# Designing a minibinder against 8-oxo-dGTP diphosphatase

The site on 8-oxo-dGTP diphosphatase posed a problem of mixed chemistry. Hydrophobic side chains lay beside exposed backbone and clusters of charge, so a binder had to cover greasy surface while supplying partners for the polar groups it took away from water. The starting design, a 72-residue minibinder, met this surface mainly with a helix.

Target sequence: MENKAALIILYDREKKFLLQHRTKDAAVLPDYWAFFGGGMKKGETPEDAVRRETYEELNYRLQAPQFFTEQDFNTDAIEGHMYVYIEAFDGSKSALKLQEGQGWGWYKASEIDKLKMIDYDRQLIRSIDRYLVEKTDANYGKRFNPDC

Starting design: MKLVKMKIDLDDEDPSVTLVYEGKAKIIAIVFADGKTELNFKGSEYDAAFIYDFIKSEIREARRELRERLRR

A model of the two together, with the target as the first chain:
């Protein structure tokens, strides 16, 4: 079975990103901040998996998930593939319901240096933030410059 | 990696489910009813993050099954 997973990163209107917080006594990366998501089941598309995982982890039904990037991983311990989706979140943050024993928080890209995160996750947030900033600037400029 | 063994232990003060995976490395996850999970394998912190992402749905399912059996 091929190892595949799909991650979901929600962001609000202030470009704060929803992150999952592992407890200090967690066996895997205690006290670290990470993303919601998880492994794909047989027969699922990556979008199927992110919709299922987001509902299971947050009791939230994705409305318009956007594929952002994907990457192969081949280490000494594991070989697999990761899909990354993003979605603008305009709902009530307090209505999100996390699984037992987990926390969450919303952070801007400028605020993540103080958080315990693996380098891949930090770089991913910065890439998404850059994309969102450039998309906003491009839309503003392109609205008034039709020849681009 | 492939799940090759699942063992449920109901008779101790720390009831658990053990999941054993084989692939490039042998991976053992021990899932407790109180929400704790132990992950045992040889590899880096980076490896642990990806391994967890790939198996956490199965960990949640194993915990749910464990808790249902404890209520019987």

All structures were computed, not measured, and each change in binding reflects how a structure prediction model rated that variant's interface. Every step mutated the current lead, the best design up to then, and was compared with it.

## The helix face and the amino terminus

The first step put tyrosine in place of the binder's Ser57, and predicted affinity was lower. Serine had only grazed the target's Lys41, Arg52, Glu53 and Glu56. Tyrosine packed against Lys41 and hydrogen-bonded to it, but the binder's Glu61 lost its salt bridge to that lysine, possibly a poor exchange.

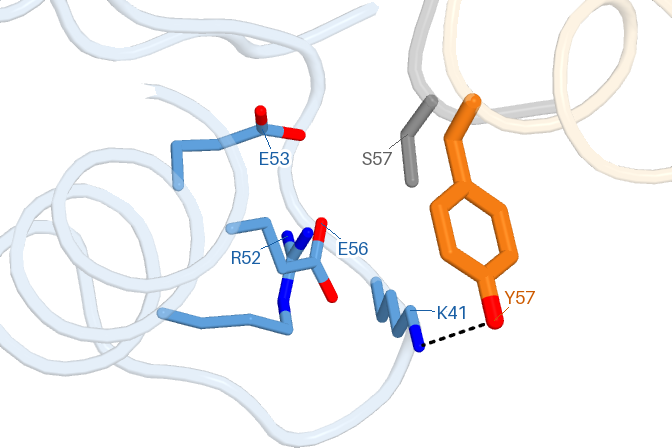
Tyrosine (orange) in place of Ser57 (gray), with the target's Lys41, Arg52, Glu53 and Glu56 in blue. Throughout, dashed lines are the polar contacts of just the one model drawn; a bond that most other predictions lack is treated as absent in the text.

With isoleucine in place of Met1, the binder was predicted to bind more weakly. This loop residue kept its backbone hydrogen bond to the target's Asn3 and its contact with Ile78, and added packing on Asn3. Losses elsewhere, including the salt bridge from binder Arg67 to target Glu100, may have mattered more.

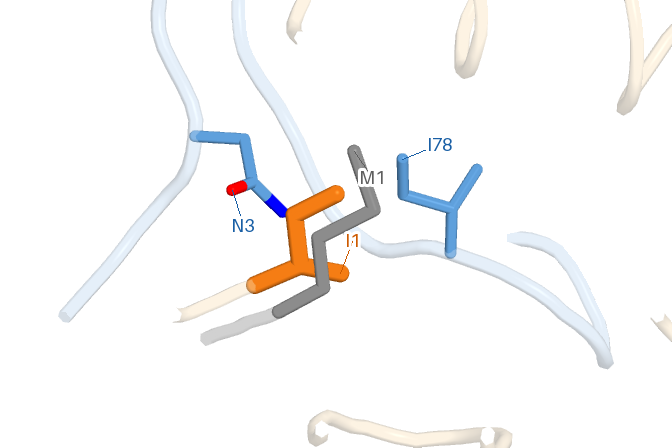
Isoleucine in place of Met1, with the target's Asn3 and Ile78.

Leucine in place of Phe50, together with glycine in place of Asp53, left predicted affinity about the same. Within the helix, leucine still touched the target's Phe73 but traded Met82 and Tyr120 for Ile78. Glycine kept the backbone hydrogen bond to target Gly39, aspartate's only steady contact. Neither mutation was kept.

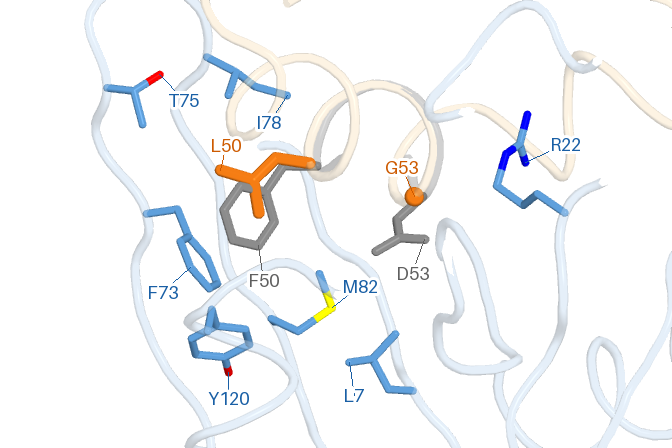
Leucine in place of Phe50 and glycine in place of Asp53, with target residues including Phe73, Ile78, Met82 and Tyr120.

The next step, tyrosine in place of Asp53, was predicted to bind better. The bond to Gly39 remained, while the ring packed against the target's Leu7, Ala34, Phe35, Met82 and Asp121. Tyrosine also hydrogen-bonded to Asp121 and the Phe35 backbone. A hydrophobic ring with a polar tip apparently suited this mixed pocket, and the variant became the current lead.

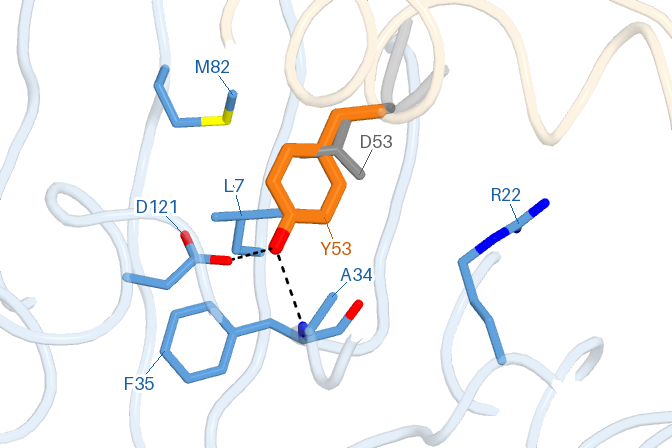
Tyrosine in place of Asp53, with target residues including Leu7, Phe35, Met82 and Asp121.

Proline in place of Tyr53, combined with leucine in place of Ile59, was predicted to bind worse. Proline retained only the backbone bond to target Gly39, and position 59 made no steady contact with either side chain. The emptied pocket and proline's strain on a helix were plausible causes, though the mutations were not separated.

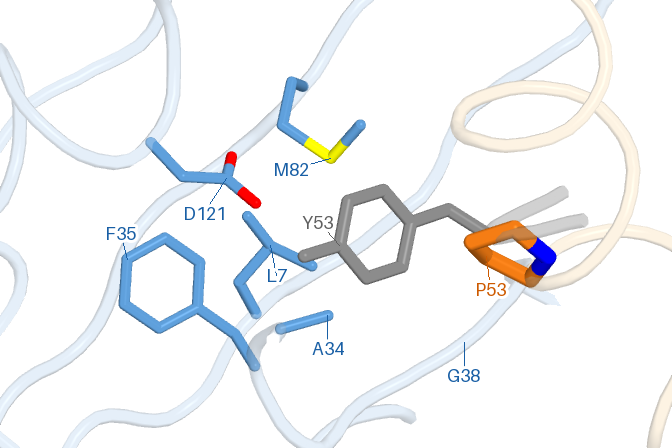
Proline in place of Tyr53, with target residues including Leu7, Phe35, Met82 and Asp121.

Predicted affinity was higher with leucine in place of Phe50 and leucine in place of Arg67. Phenylalanine had touched the target's Phe73, Met82, Ile118 and Tyr120, whereas Leu50 lay against Phe73 and Ile78. Leu67 gave up the salt bridge to target Glu100, and binder Phe54 gained packing on target His81. The smaller residue may have fitted better beside Tyr53, but neither mutation could be credited alone. Both were carried into the current lead.

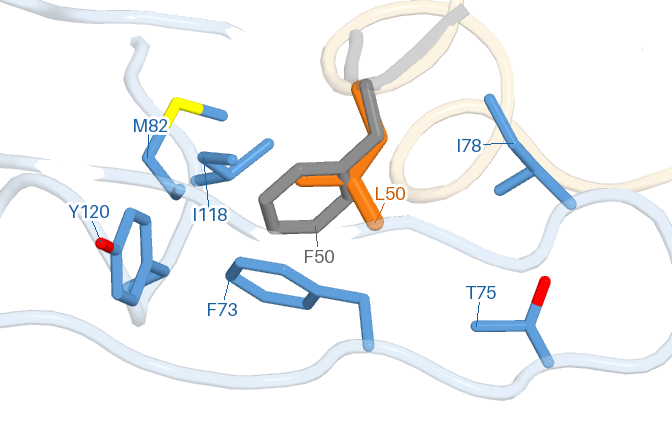
Leucine in place of Phe50, with target residues including Phe73, Ile78, Met82 and Tyr120.

Asparagine in place of Tyr53 gave a binder predicted to bind more weakly. It held on to the target's Gly39 and Met82, but seemed too short to fill the pocket or reach Asp121.

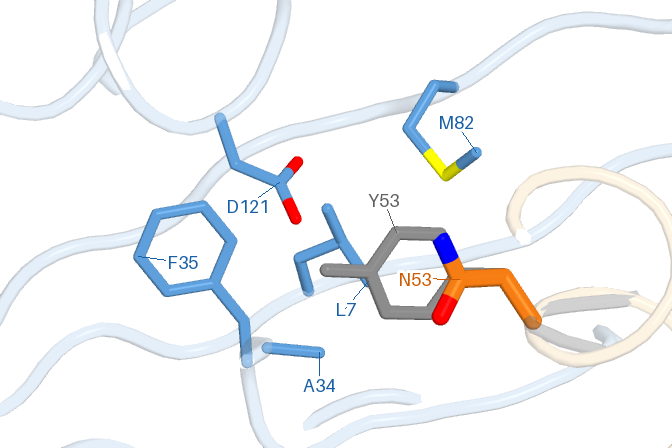
Asparagine in place of Tyr53, with the target's Leu7, Ala34, Phe35, Met82 and Asp121.

## Charged positions along the helix

Arginine in place of Lys2 and aspartate in place of Glu61 together made little difference to predicted affinity. Position 2, on a strand, had no steady target contact before or after. Aspartate preserved the salt bridge to the target's Lys41, suggesting that either acid could serve.

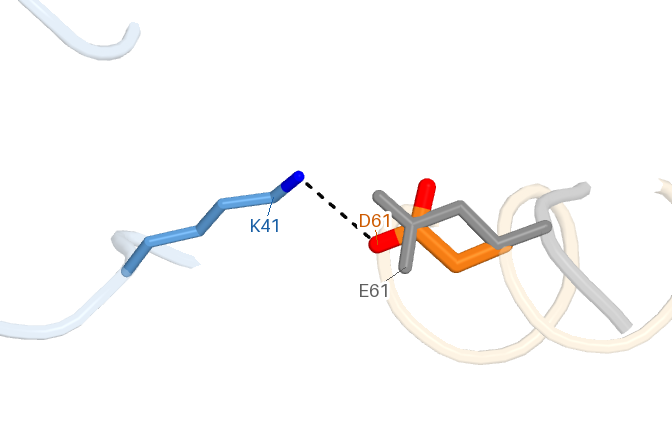
Aspartate in place of Glu61, with the target's Lys41.

The binder was predicted to bind about as well with arginine in place of Glu45. The hydrogen bond to the target's Tyr32 disappeared, but arginine packed against both Tyr32 and Leu29. The sign of the charge appeared to matter little here.

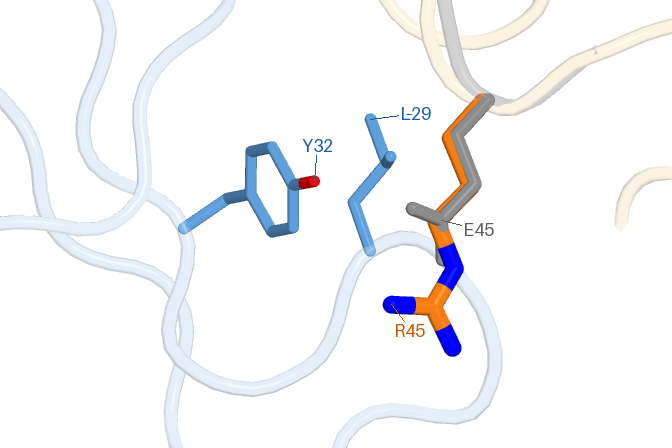
Arginine in place of Glu45, with the target's Leu29 and Tyr32.

When proline stood in place of Arg63, predicted affinity was lower. Arginine had formed a salt bridge with the target's Glu100, while proline made no steady contact. Lost charge pairing, a distorted helix or both could have been responsible.

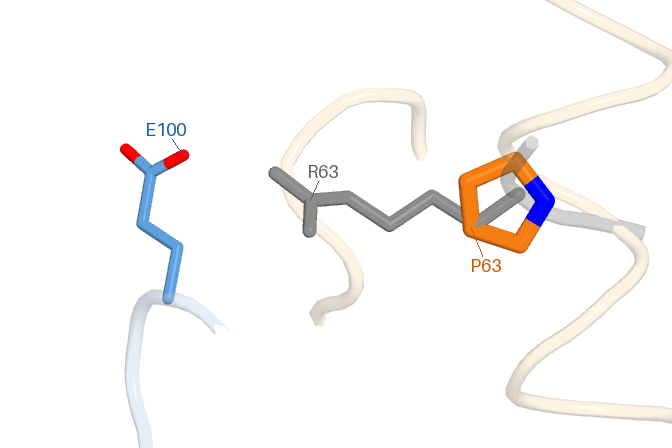
Proline in place of Arg63, with the target's Glu100.

## The pocket and the neighboring loop

Glycine in place of Tyr53 was predicted to bind far worse. The ring's packing and all the hydrogen bonds at this position vanished, leaving only glancing contact with the target's Ala5, Gly38 and Gly39. Glycine had seemed harmless earlier, but there it displaced an aspartate that had never filled the pocket.

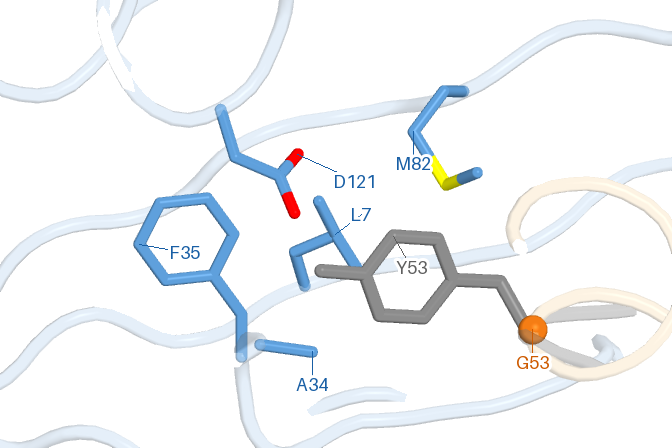
Glycine in place of Tyr53, with the target's Leu7, Ala34, Phe35, Met82 and Asp121.

A step with tyrosine in place of Lys24, in a binder loop, was predicted to bind more weakly. Lysine had hydrogen-bonded to the target's Asn74 and the Thr75 backbone. Tyrosine kept the packing on Ile78 and Glu79 and bonded to Glu79 instead, while binder Ala25 lost touch with target Ala77. The flexible amine probably matched this target loop better.

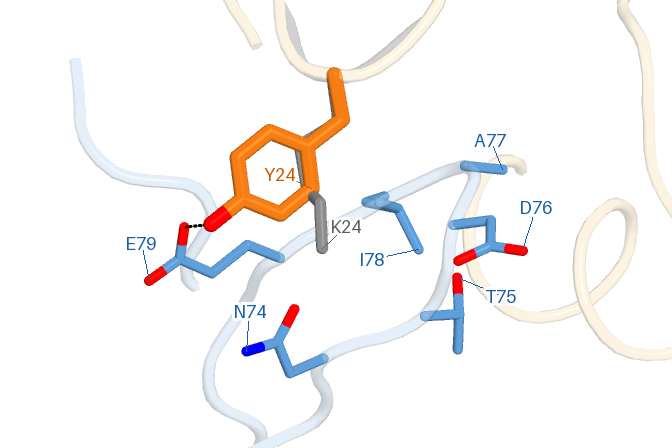
Tyrosine in place of Lys24, with the target's Asn74 through Glu79.

Predicted affinity was much lower with leucine in place of Tyr53. Leucine kept the backbone bond to target Gly39 and packed on Ala5, Leu7, Gly37, Gly38 and Met82, but could not hydrogen-bond to Phe35 or Asp121. Hydrophobic bulk alone seemed insufficient, although the contacts did not clearly explain why it fared worse than asparagine.

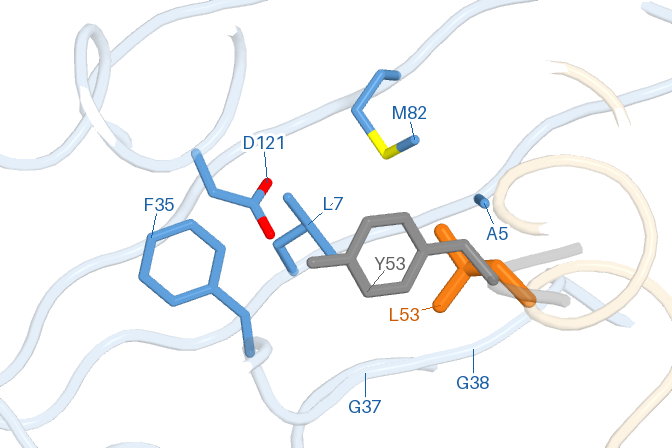
Leucine in place of Tyr53, with target residues including Ala5, Leu7, Met82 and Asp121.

## The strands and the polar rim

Pairing arginine in place of Lys2 with threonine in place of Ile30 left predicted affinity essentially unchanged. Neither strand position made steady contact with the target, before or after.

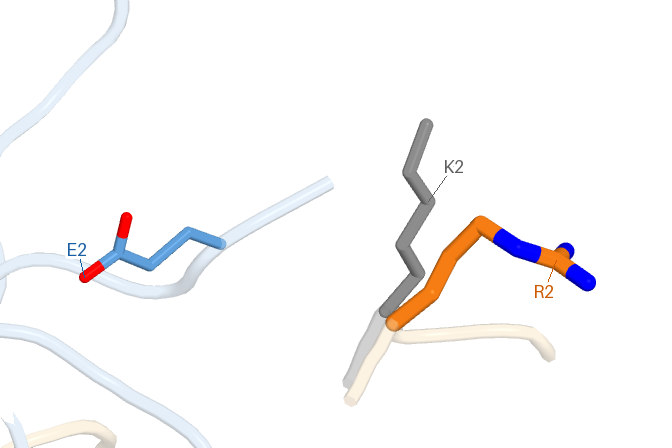
Arginine in place of Lys2, with the target's Glu2.

With histidine in place of Ser57, the binder was predicted to bind about as tightly. In the current lead, serine hydrogen-bonded to the target's Arg52 and Glu53. Histidine bonded to and packed against Lys41 and Arg52, apparently an even trade. Unlike tyrosine earlier, it spared the salt bridge made by binder Glu61.

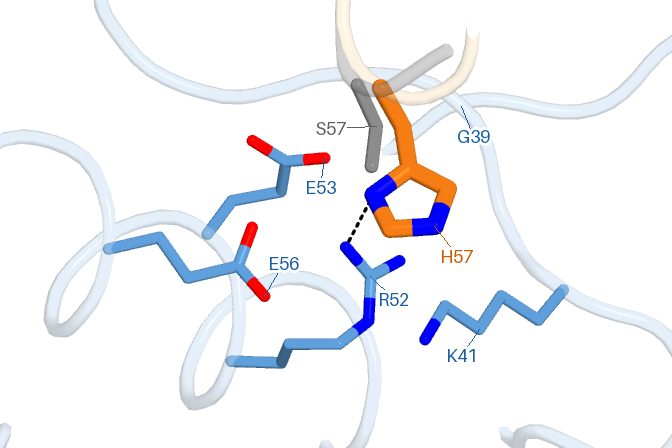
Histidine in place of Ser57, with target residues including Lys41, Arg52 and Glu53.

Aspartate in place of Tyr52 also brought no clear change in predicted affinity. This helix tyrosine had packed on the target's Arg22 and hydrogen-bonded to it. Aspartate formed a salt bridge with the same arginine, which probably compensated.

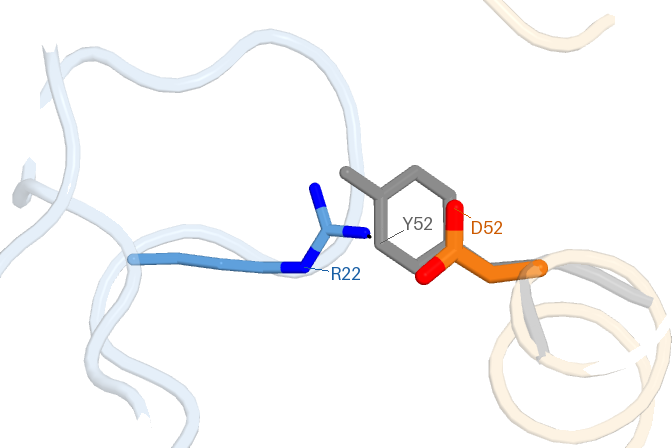
Aspartate in place of Tyr52, with the target's Arg22.

## The helix from pocket to loop

The variant with threonine in place of Tyr53 was predicted to bind worse. Like asparagine, threonine kept only the backbone bond to target Gly39 and packing on Met82. Its hydroxyl presumably sat too close to the helix to do the work of tyrosine's.

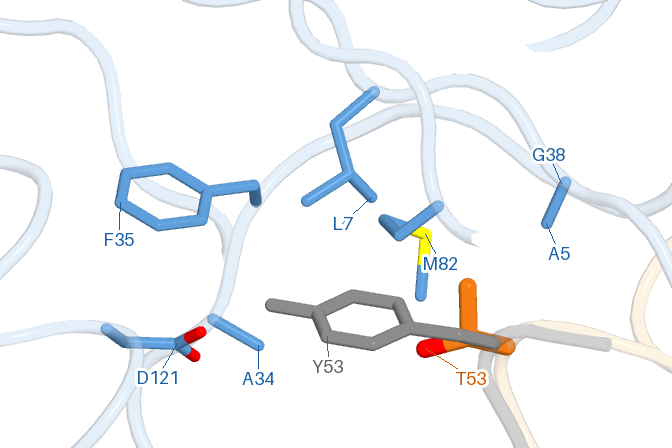
Threonine in place of Tyr53, with target residues including Leu7, Phe35, Met82 and Asp121.

Methionine in place of Phe41, along with alanine in place of Asp47, was predicted to bind far more weakly. Phe41, in a loop, and Asp47, in the helix, had both packed on the target's Ala77, and Asp47 had hydrogen-bonded to Thr75. Their replacements only brushed that target loop. A loosened hold on it was the likely cause, though the share of each mutation was unknown.

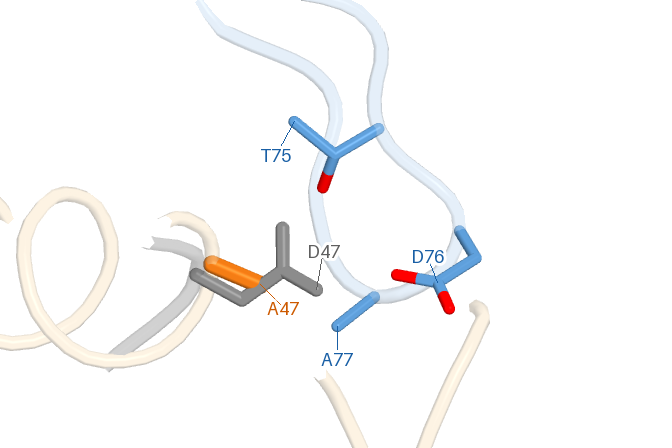
Alanine in place of Asp47, with the target's Thr75, Asp76 and Ala77.

## The whole interface

The best design carried leucine in place of Phe50, tyrosine in place of Asp53 and leucine in place of Arg67. It was predicted to bind far better than the starting design, with a confidently modelled interface.

Final design: MKLVKMKIDLDDEDPSVTLVYEGKAKIIAIVFADGKTELNFKGSEYDAALIYYFIKSEIREARRELLERLRR

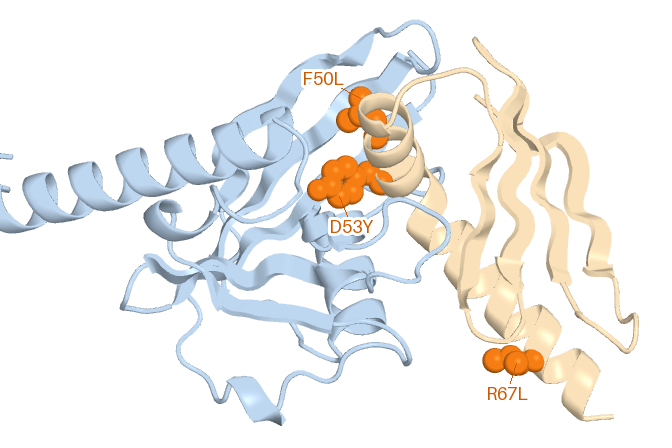
The final complex, with the target in pale blue, the binder in pale orange and side chains that differ from the start as orange spheres.

Most clearly, the predictions favored tyrosine at binder position 53, packing against the target's Leu7, Phe35 and Met82 while hydrogen-bonding to Asp121 and the Phe35 backbone. Nearby, hydrophobic Leu50, Ile51 and Phe54 of the binder covered the patch around target Ile78. For the target loop from Asn74 to Glu79, the predictions favored keeping binder Lys24 and the pair Phe41 and Asp47.

At the charged rim, the favored design paired binder Lys56 and Arg60 with the target's acidic helix, though neither was varied. It also set an acid at position 61 against target Lys41, and Arg63 against target Glu100. Binder positions 45 and 52 tolerated changes of charge, and position 57 accepted serine or histidine. The predictions argued against small or purely aliphatic residues at 53, proline in the helix, isoleucine at 1, and tyrosine at 24 or 57.